Client: The target is a putative restriction endonuclease domain-containing protein from Cyanobacteriota.

Target sequence: MTITLAAPLNQIVLSPGSAMTVSGLTWQHYQLLLEELGDDRATRLTYSNGVLEIRMPSQLHEIINRLLSKIIFALAEELELESVDLGSTTWNREDLDQGIEPDSCFFIQNAHRVQGINPDIPSDLPPDLVVEVDIASASDRKLAIYQAPGVPELWVYGKGRVKILDLRGEQVTEAERSLAFPAIASEQLHAWIVLRERETDLMVVKTVRQFCKTLGQ

Starting nanobody, numbered sequentially: QVQLQESGGGLVQAGGSLRLSCAASGTILSEYITGWYRQAPGKEREFVATIYSSGYLNYADSVKGRFTISRDNAKNTVYLQMNSLKPEDTAVYYCAVIKSLFRRRGEDYAYWGQGTQVTVSS

Co-folded model of the target and the binder:
């Protein structure tokens, strides 16, 4: 016996920090859901090979995601790089049957190819850096989605720790240093995240800037 | 302005072969994800094959091993070699140049050709 539940999308509510998974969806179903949900939402969607995940960020998720974005901005400024922050902009790869809304994504080395508020980004130019927060277990599905287009670097926050993942090879490896910011060790990045537990985000960012200035000494 | 011109469609017996071509102007195909999609009567358009600037190739499961996508950079042309054709392959085939992976409100995410009919008789 099979029980089917049918409900309008607006009757489904996710609490902060929760997620739901729906299987058996076509690419076209996923596209219709994106259109119906629109841009004015807090949820993040991930679709791969018939499976859709809808995730509602927690408060901690948003605090860490925003902090990492500010750290990235400060690093780019102090290390004389550019940064274009595209946030959680939806990526769609119909040919791979994949779509994802990262927690944040950035162009650093390739920032010159992404100009203006409505940039024309070549379709096979992936972000230089992606941020994923609050992955309770490493999602192999998300890692595969980022590897396929050639995203080189992923920062993952989970269980109170941030890791830097190098996605360039056939296997995902944990890196000791950022590709986008080679002067920055993953342990230093982790230390700044831990500092946020007792300091404001402004104080953490000031500490980041101060650290970068000592690199020039 | 981007223009895509498909050719090579037609009627073929099952088990036969066709080669589709898509010549592009106003863009350089090797700088974008380009490929082929198809639409059978009464069905939604579906992915067939893509080629990336790096040379990476991707195929729908239904055509893997039978279809081959390729690109001639000097002619700014992408091809689809279709072998071992089946009646299920009957569709209008569209060339596509993917403009962006990021959706923007109110914009088409690809440039599309006019389509070329492929009919596979049993």
């Amino acid at each position: 016996m099979t029980i089917t539940l049918a409900a309008p999308l607006n009757q489904i509510v996710l609490s902060p920090g929760s997620a739901m998974t729906v299987s058996g969806l076509t690419w076209q179903h996923y596209q219709l859901l994106l259109e119906e949900l629109g841009d004015d939402r807090a949820t993040r969607l991930t679709y791969s090979n018939g499976v859709l995940e809808i995730r509602m960020p927690s408060q901690l998720h948003e605090i860490i995601n925003r902090l990492l974005s500010k750290i990235i901005f400060a690093l780019a400024e102090e290390l004389e790089l550019e940064s274009v922050d595209l946030g959680s902009t939806t990526w769609n790869r119909e040919d791979l049957d994949q779509g994802i809304e990262p927690d944040s994504c950035f162009f650093i080395q390739n920032a010159h190819r992404v100009q203006g508020i409505n940039p024309d980004i070549p379709s096979d130019l992936p972000p230089d850096l992606v941020v994923e927060v609050d992955i309770a277990s490493a999602s192999d599905r998300k890692l595969a989605i980022y590897q396929a287009p050639g995203v080189p670097e992923l920062w993952v926050y989970g269980k109170g720790r941030v890791k830097i993942l190098d996605l360039r090879g056939e296997q995902v490896t944990e890196a000791e240093r950022s590709l986008a910011f080679p002067a920055i060790a993953s342990e230093q990045l982790h230390a700044w995240i831990v500092l946020r537990e007792r300091e404001t985000d402004l104080m953490v960012v000031k500490t980041v800037r101060q650290f970068c200035k000592t690199l020039g000494q | 302005q981007v223009q895509l011109q498909e050719s090579g469609g037609g009627l073929v017996q099952a088990g036969g072969s066709l080669r589709l071509s898509c010549a592009a102007s106003g863009t350089i195909l090797s700088e974008y994800i380009t490929g082929w999609y198809r639409q059978a009567p009464g069905k939604e358009r579906e992915f067939v094959a893509t080629i990336y600037s790096s040379g990476y190739l991707n195929y729908a499961d239904s055509v893997k091993g039978r279809f081959t996508i390729s690109r001639d950079n000097a002619k700014n042309t992408v091809y689809l070699q279709m072998n071992s054709l089946k009646p299920e392959d009957t569709a209008v085939y569209y060339c596509a140049v993917i403009k962006s992976l990021f959706r923007r409100r109110g914009e088409d995410y690809a440039y599309w050709g006019q389509g070329t009919q492929v009919t596979v008789s049993s």

Consultant: All structures and outcomes here are computed predictions, untested by experiment.

Client: What does the nanobody substitution Ser53→Phe do in CDR2?

Consultant: It is expected to hurt badly. Ser53 hydrogen-bonds to target Asp124, and with phenylalanine no reliable binding arrangement emerges. Losing a hydroxyl beside that carboxylate may be costly in this setting. The starting design remains the baseline.

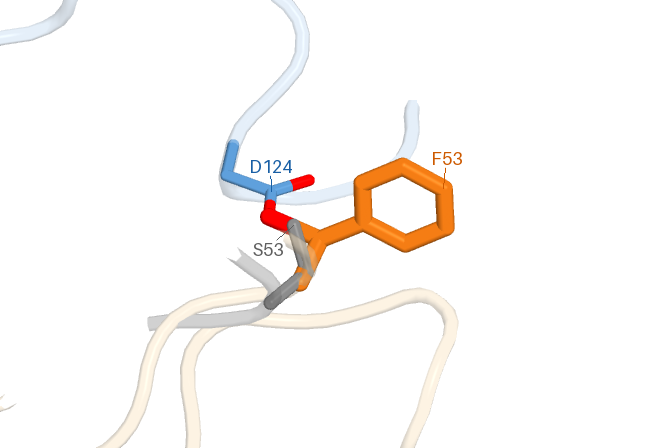
Ser53→Phe near target Asp124, with the old side chain gray, the new one orange and target residues blue. Only one of the repeated predictions is pictured each time, with dashes for its possible hydrogen bonds; the description keeps to bonds found in a majority of the models.

Client: And Leu101→Ile, in CDR3?

Consultant: That ranks higher and becomes the baseline. Isoleucine keeps leucine's backbone hydrogen bond with target Asn92 and its packing against Arg93 and Ser123, and also reaches Trp91. That added hydrophobic contact may outweigh binder Tyr52 losing its hold on target Arg93 and its packing against Asp95.

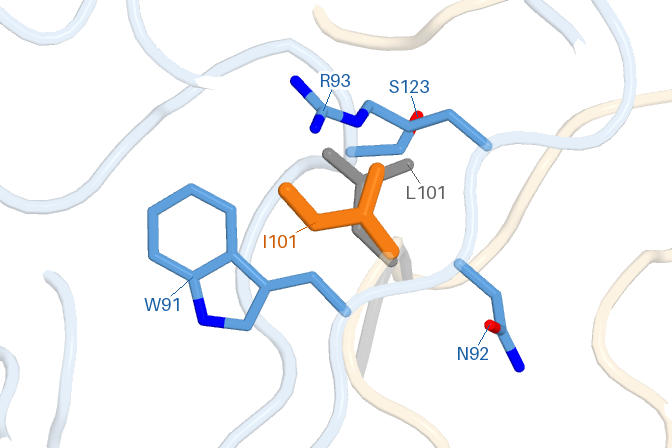
Leu101→Ile beside target Trp91, Asn92, Arg93 and Ser123.

Client: What about Ser53→Phe + Ile98→Thr + Phe102→Met?

Consultant: A predicted gain, and all three carry forward. The nanobody shifts on the target. Phe53 now lies against target Asp124 and Pro149, so its earlier failure evidently depends on context. In CDR3, Thr98 trades isoleucine's contacts with target Ser123 for a hydrogen bond to Arg93. Met102 keeps Thr89 and Trp91 from the broader, mostly hydrophobic patch that phenylalanine covers. No single substitution can take the credit.

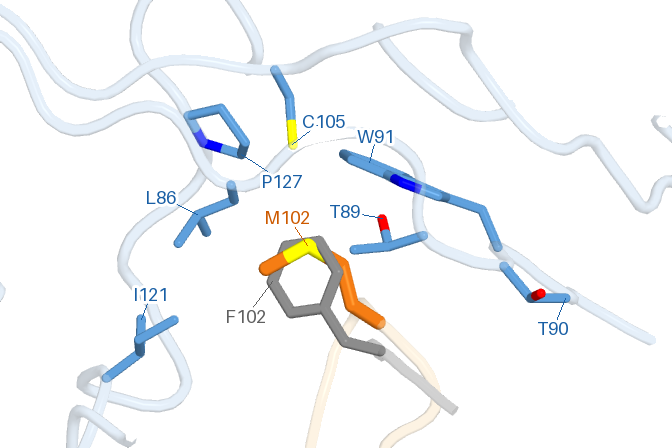
Phe102→Met among target Leu86, Thr89, Trp91 and Pro127.

Client: How does Ile33→Leu + Asn58→Gln + Tyr109→His fare?

Consultant: It ranks far lower, so the baseline stays. Ile33 in CDR1 rests on target Arg93, Asn58 in CDR2 hydrogen-bonds to Asp95, and Tyr109 in CDR3 has no lasting contact. The variant cannot be placed with confidence. Glutamine's extra length could spoil the bonding geometry, though that effect is not isolated.

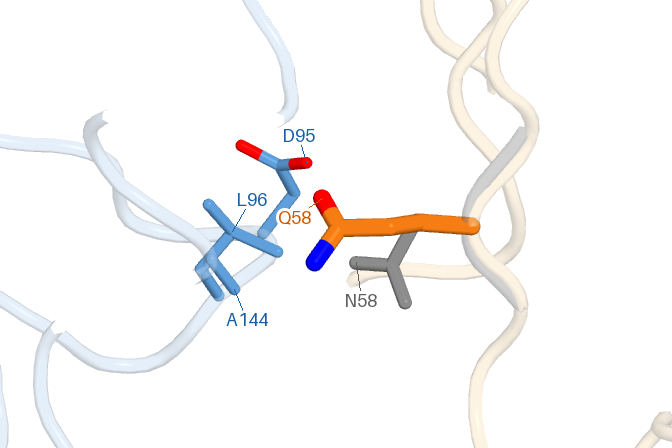
Asn58→Gln, overlaid on the baseline pose, near target Asp95 and Leu96.

Client: And Tyr32→Asn + Arg105→Trp?

Consultant: A large predicted loss, with no dependable complex. In the baseline, Tyr32 in CDR1 leans on target Ser123, and Arg105 in CDR3 forms a salt bridge with Asp39. Removing either the ring or the positive charge could be responsible.

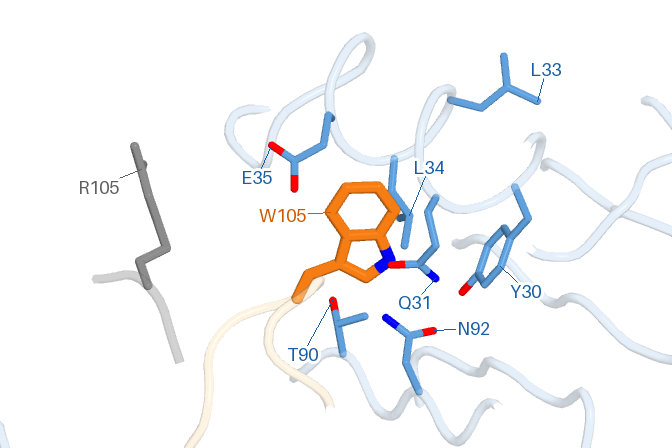
Arg105→Trp, overlaid on the baseline pose, near target Leu34 and Glu35.

Client: What does Tyr32→His + Ile101→Tyr do?

Consultant: The pair is expected to hurt severely. Ile101 now nestles against target Trp91, Pro126 and Pro149, where tyrosine may be too bulky. Histidine also puts a smaller, more polar ring against target Ser123. The variant's placement is too uncertain to tell which matters.

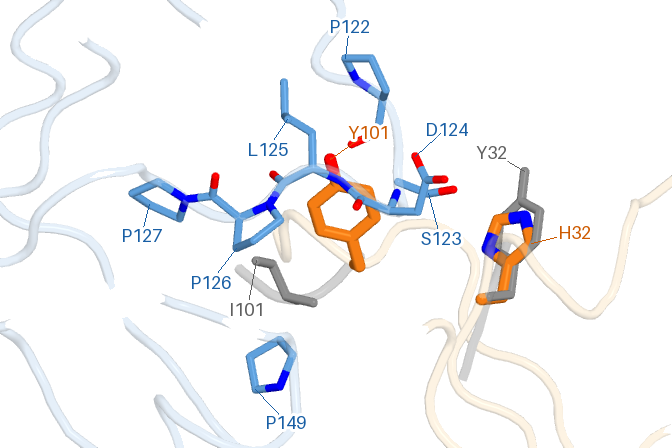
Ile101→Tyr and Tyr32→His, overlaid on the baseline pose, near target Ser123, Pro126 and Pro149.

Client: What about Thr50→His + Tyr52→Gln + Phe53→Asn, all in CDR2?

Consultant: This is expected to be a much weaker binder, and it finds no convincing fit. Thr50 hydrogen-bonds to target Asp95, Tyr52 bonds to Arg93 and Asp95, and the rings at 52 and 53 both cover Pro149. The replacements can still form hydrogen bonds, but probably cannot reproduce that geometry or the aromatic packing on proline.

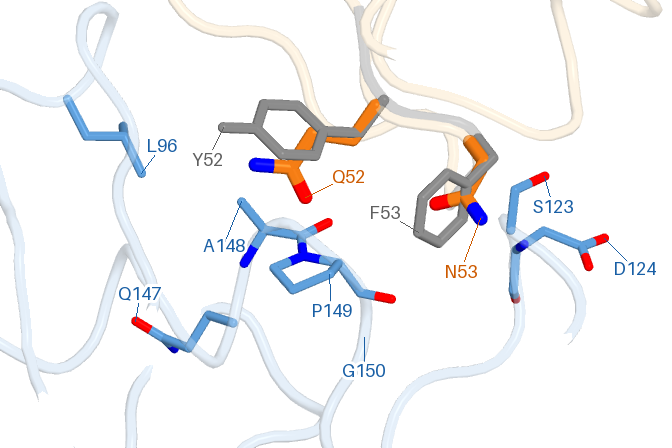
Tyr52→Gln and Phe53→Asn, overlaid on the baseline pose, near target Asp124, Ala148 and Pro149.

Client: And Tyr56→Glu + Asn58→Leu + Met102→Ala?

Consultant: Far lower in rank, with no trustworthy pose. Glutamate puts a charge where CDR2's Tyr56 covers target Ala148. Leucine's side chain cannot hydrogen-bond to Asp95, and alanine is probably too short to replace methionine against Thr89 and Trp91. Any of these could contribute.

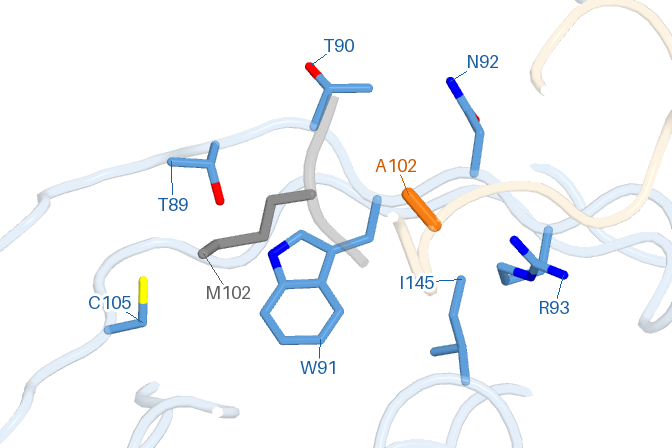
Met102→Ala, overlaid on the baseline pose, near target Thr89 and Trp91.

Client: How does Ile101→Leu + Arg103→Gln fare in CDR3?

Consultant: It is expected to help, and becomes the baseline. The restored leucine touches target Pro126 and Pro149 but not Trp91. Gln103 keeps the backbone hydrogen bond with target Thr90 while giving up arginine's salt bridge to Glu35, and binder Met102 gains target Leu86. With binder Asn58 and Thr98 also losing some packing, the contacts do not clearly explain the gain.

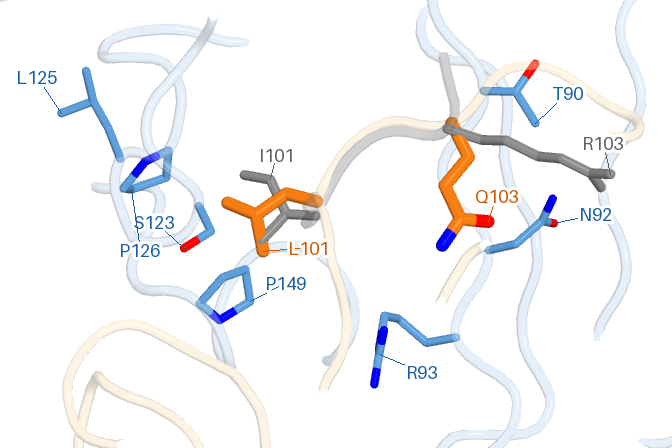
Ile101→Leu and Arg103→Gln near target Thr90, Pro126 and Pro149.

Client: What about Leu101→Gln + Arg105→Gly?

Consultant: The predicted loss is large, and the binding arrangement becomes uncertain. Glutamine brings a polar amide to target Pro126 and Pro149, which suit a hydrocarbon partner. Glycine removes the side chain now resting on target Leu34 and Gly38, and may loosen the loop.

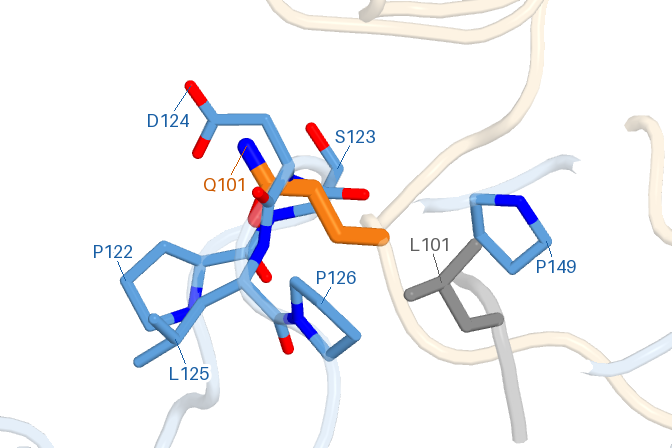
Leu101→Gln, overlaid on the baseline pose, near target Pro126 and Pro149.

Client: And Leu101→Gln + Met102→Tyr + Gln103→Arg?

Consultant: This ranks far lower, without a credible complex. Arg103 appears in earlier baselines, so suspicion falls more on the other two. Gln101 again replaces the leucine on the prolines, and Tyr102 brings a rigid ring and a hydroxyl to methionine's site among target Leu86, Thr89, Trp91 and Pro127.

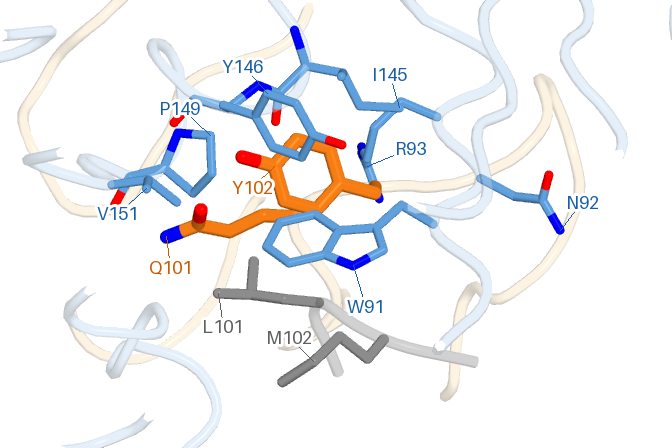
Met102→Tyr and Leu101→Gln, overlaid on the baseline pose, near target Trp91 and Pro149.

Client: What does Thr98→Trp do?

Consultant: It is expected to hurt greatly, so Thr98 stays. Tryptophan packs against target Arg93 but loses threonine's hydrogen bond to it. Binder Met102 also slips off target Pro127, while Asn58 regains Leu96. In this pose, a small hydrogen-bonding side chain appears to suit position 98 better than a large ring.

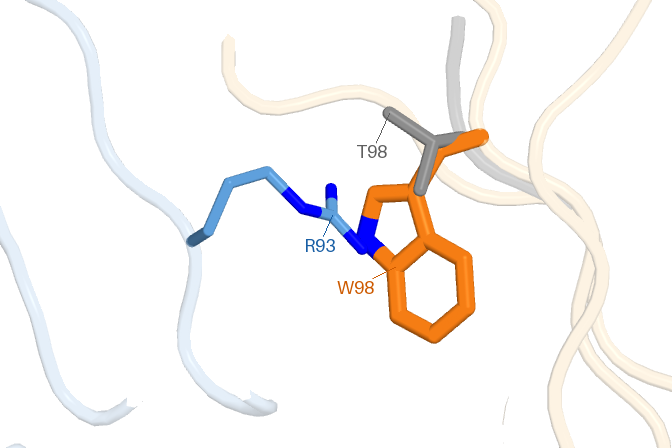
Thr98→Trp beside target Arg93.

Client: How about Ile33→Thr + Tyr56→Ser + Asn58→Asp?

Consultant: A much weaker binder is expected, with no well-defined placement. Threonine and serine offer less nonpolar surface to target Arg93 and Ala148, respectively. Aspartate swaps a hydrogen-bond donor for a negative charge beside target Asp95, so repulsion is a plausible contributor.

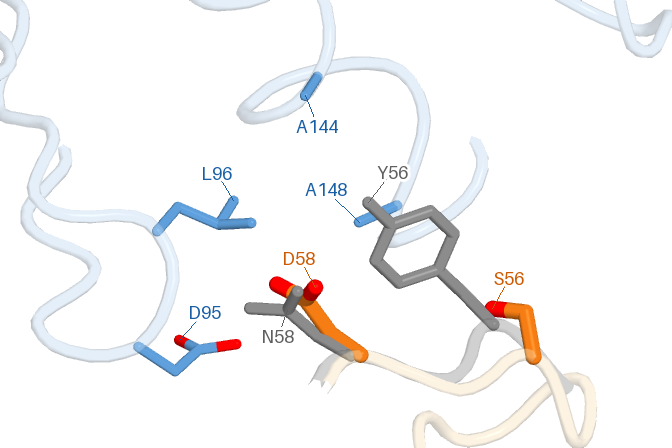
Tyr56→Ser and Asn58→Asp, overlaid on the baseline pose, near target Asp95 and Ala148.

Client: And Phe53→Tyr + Asn58→Gln + Arg105→Ser?

Consultant: A steep predicted loss, and no reliable pose. The variant adds a hydroxyl near target Asp124 and Pro149, lengthens the side chain bonded to Asp95, and shortens the one on Leu34 and Gly38. Every substitution at 58 or 105 so far accompanies a loss, though always alongside other changes.

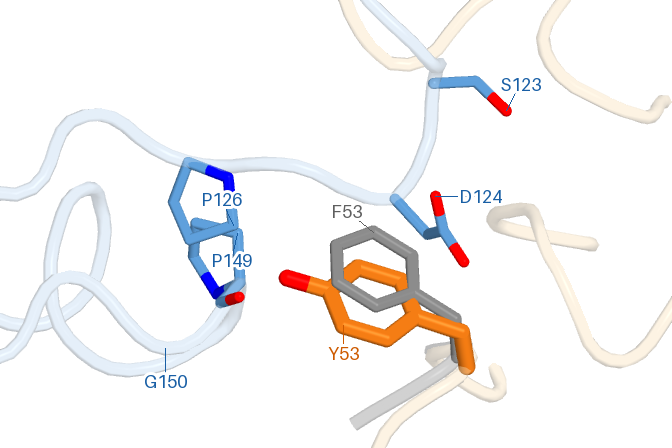
Phe53→Tyr, overlaid on the baseline pose, near target Asp124 and Pro149.

Client: What about Tyr32→Phe + Ser100→Arg + Tyr109→Asn?

Consultant: This ranks higher and is carried forward. Phe32 keeps a ring against target Ser123, suggesting the hydroxyl is dispensable. In CDR3, neither serine nor arginine at 100 makes lasting contact, and Asn109 drops tyrosine's faint touch on target Gln31. Binder Met102 gains target Cys105, but the contacts leave the cause of the improvement unclear.

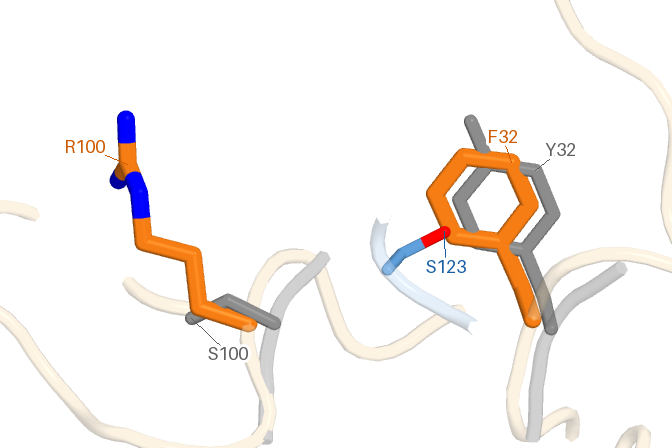
Tyr32→Phe and Ser100→Arg, with target Ser123.

Client: Which design comes out best?

Consultant: The one from that round. It ranks far above the start, with a confidently predicted interface.

Final sequence: QVQLQESGGGLVQAGGSLRLSCAASGTILSEFITGWYRQAPGKEREFVATIYFSGYLNYADSVKGRFTISRDNAKNTVYLQMNSLKPEDTAVYYCAVTKRLMQRRGEDNAYWGQGTQVTVSS

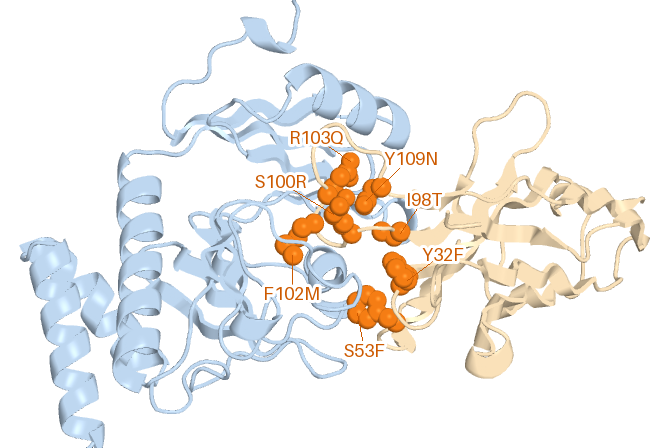
The whole final complex, target pale blue and nanobody pale orange, with side chains that differ from the start as orange spheres.

Client: What does this target want from a binder?

Consultant: The predictions favor short polar side chains, Thr50, Asn58 and Thr98, joining Tyr52 in hydrogen bonds to target Arg93 and Asp95. They favor aromatic rings at binder positions 52, 53 and 56 over target Ala148 and Pro149, and at 32 against Ser123. Ile33 and the framework's Tyr37 and Phe47 pack along the target's Arg93–Asp95 stretch.

In CDR3, they favor leucine or isoleucine at 101 against target Pro126 and Pro149, and methionine at 102 on the hydrophobic patch around Leu86, Trp91 and Phe107. The backbone at 103 pairs with target Thr90, Arg104 bonds to Asn118 and Pro119, and Arg105 lies against Asp39.

The clearest thing to avoid is tryptophan at 98. Polar or bulky residues at 101, small or polar replacements for the aromatic rings, and changes to Asn58 or Arg105 also look unfavorable, though that evidence comes from combined substitutions. As Phe53 shows, a side chain's predicted value can depend on what changes around it.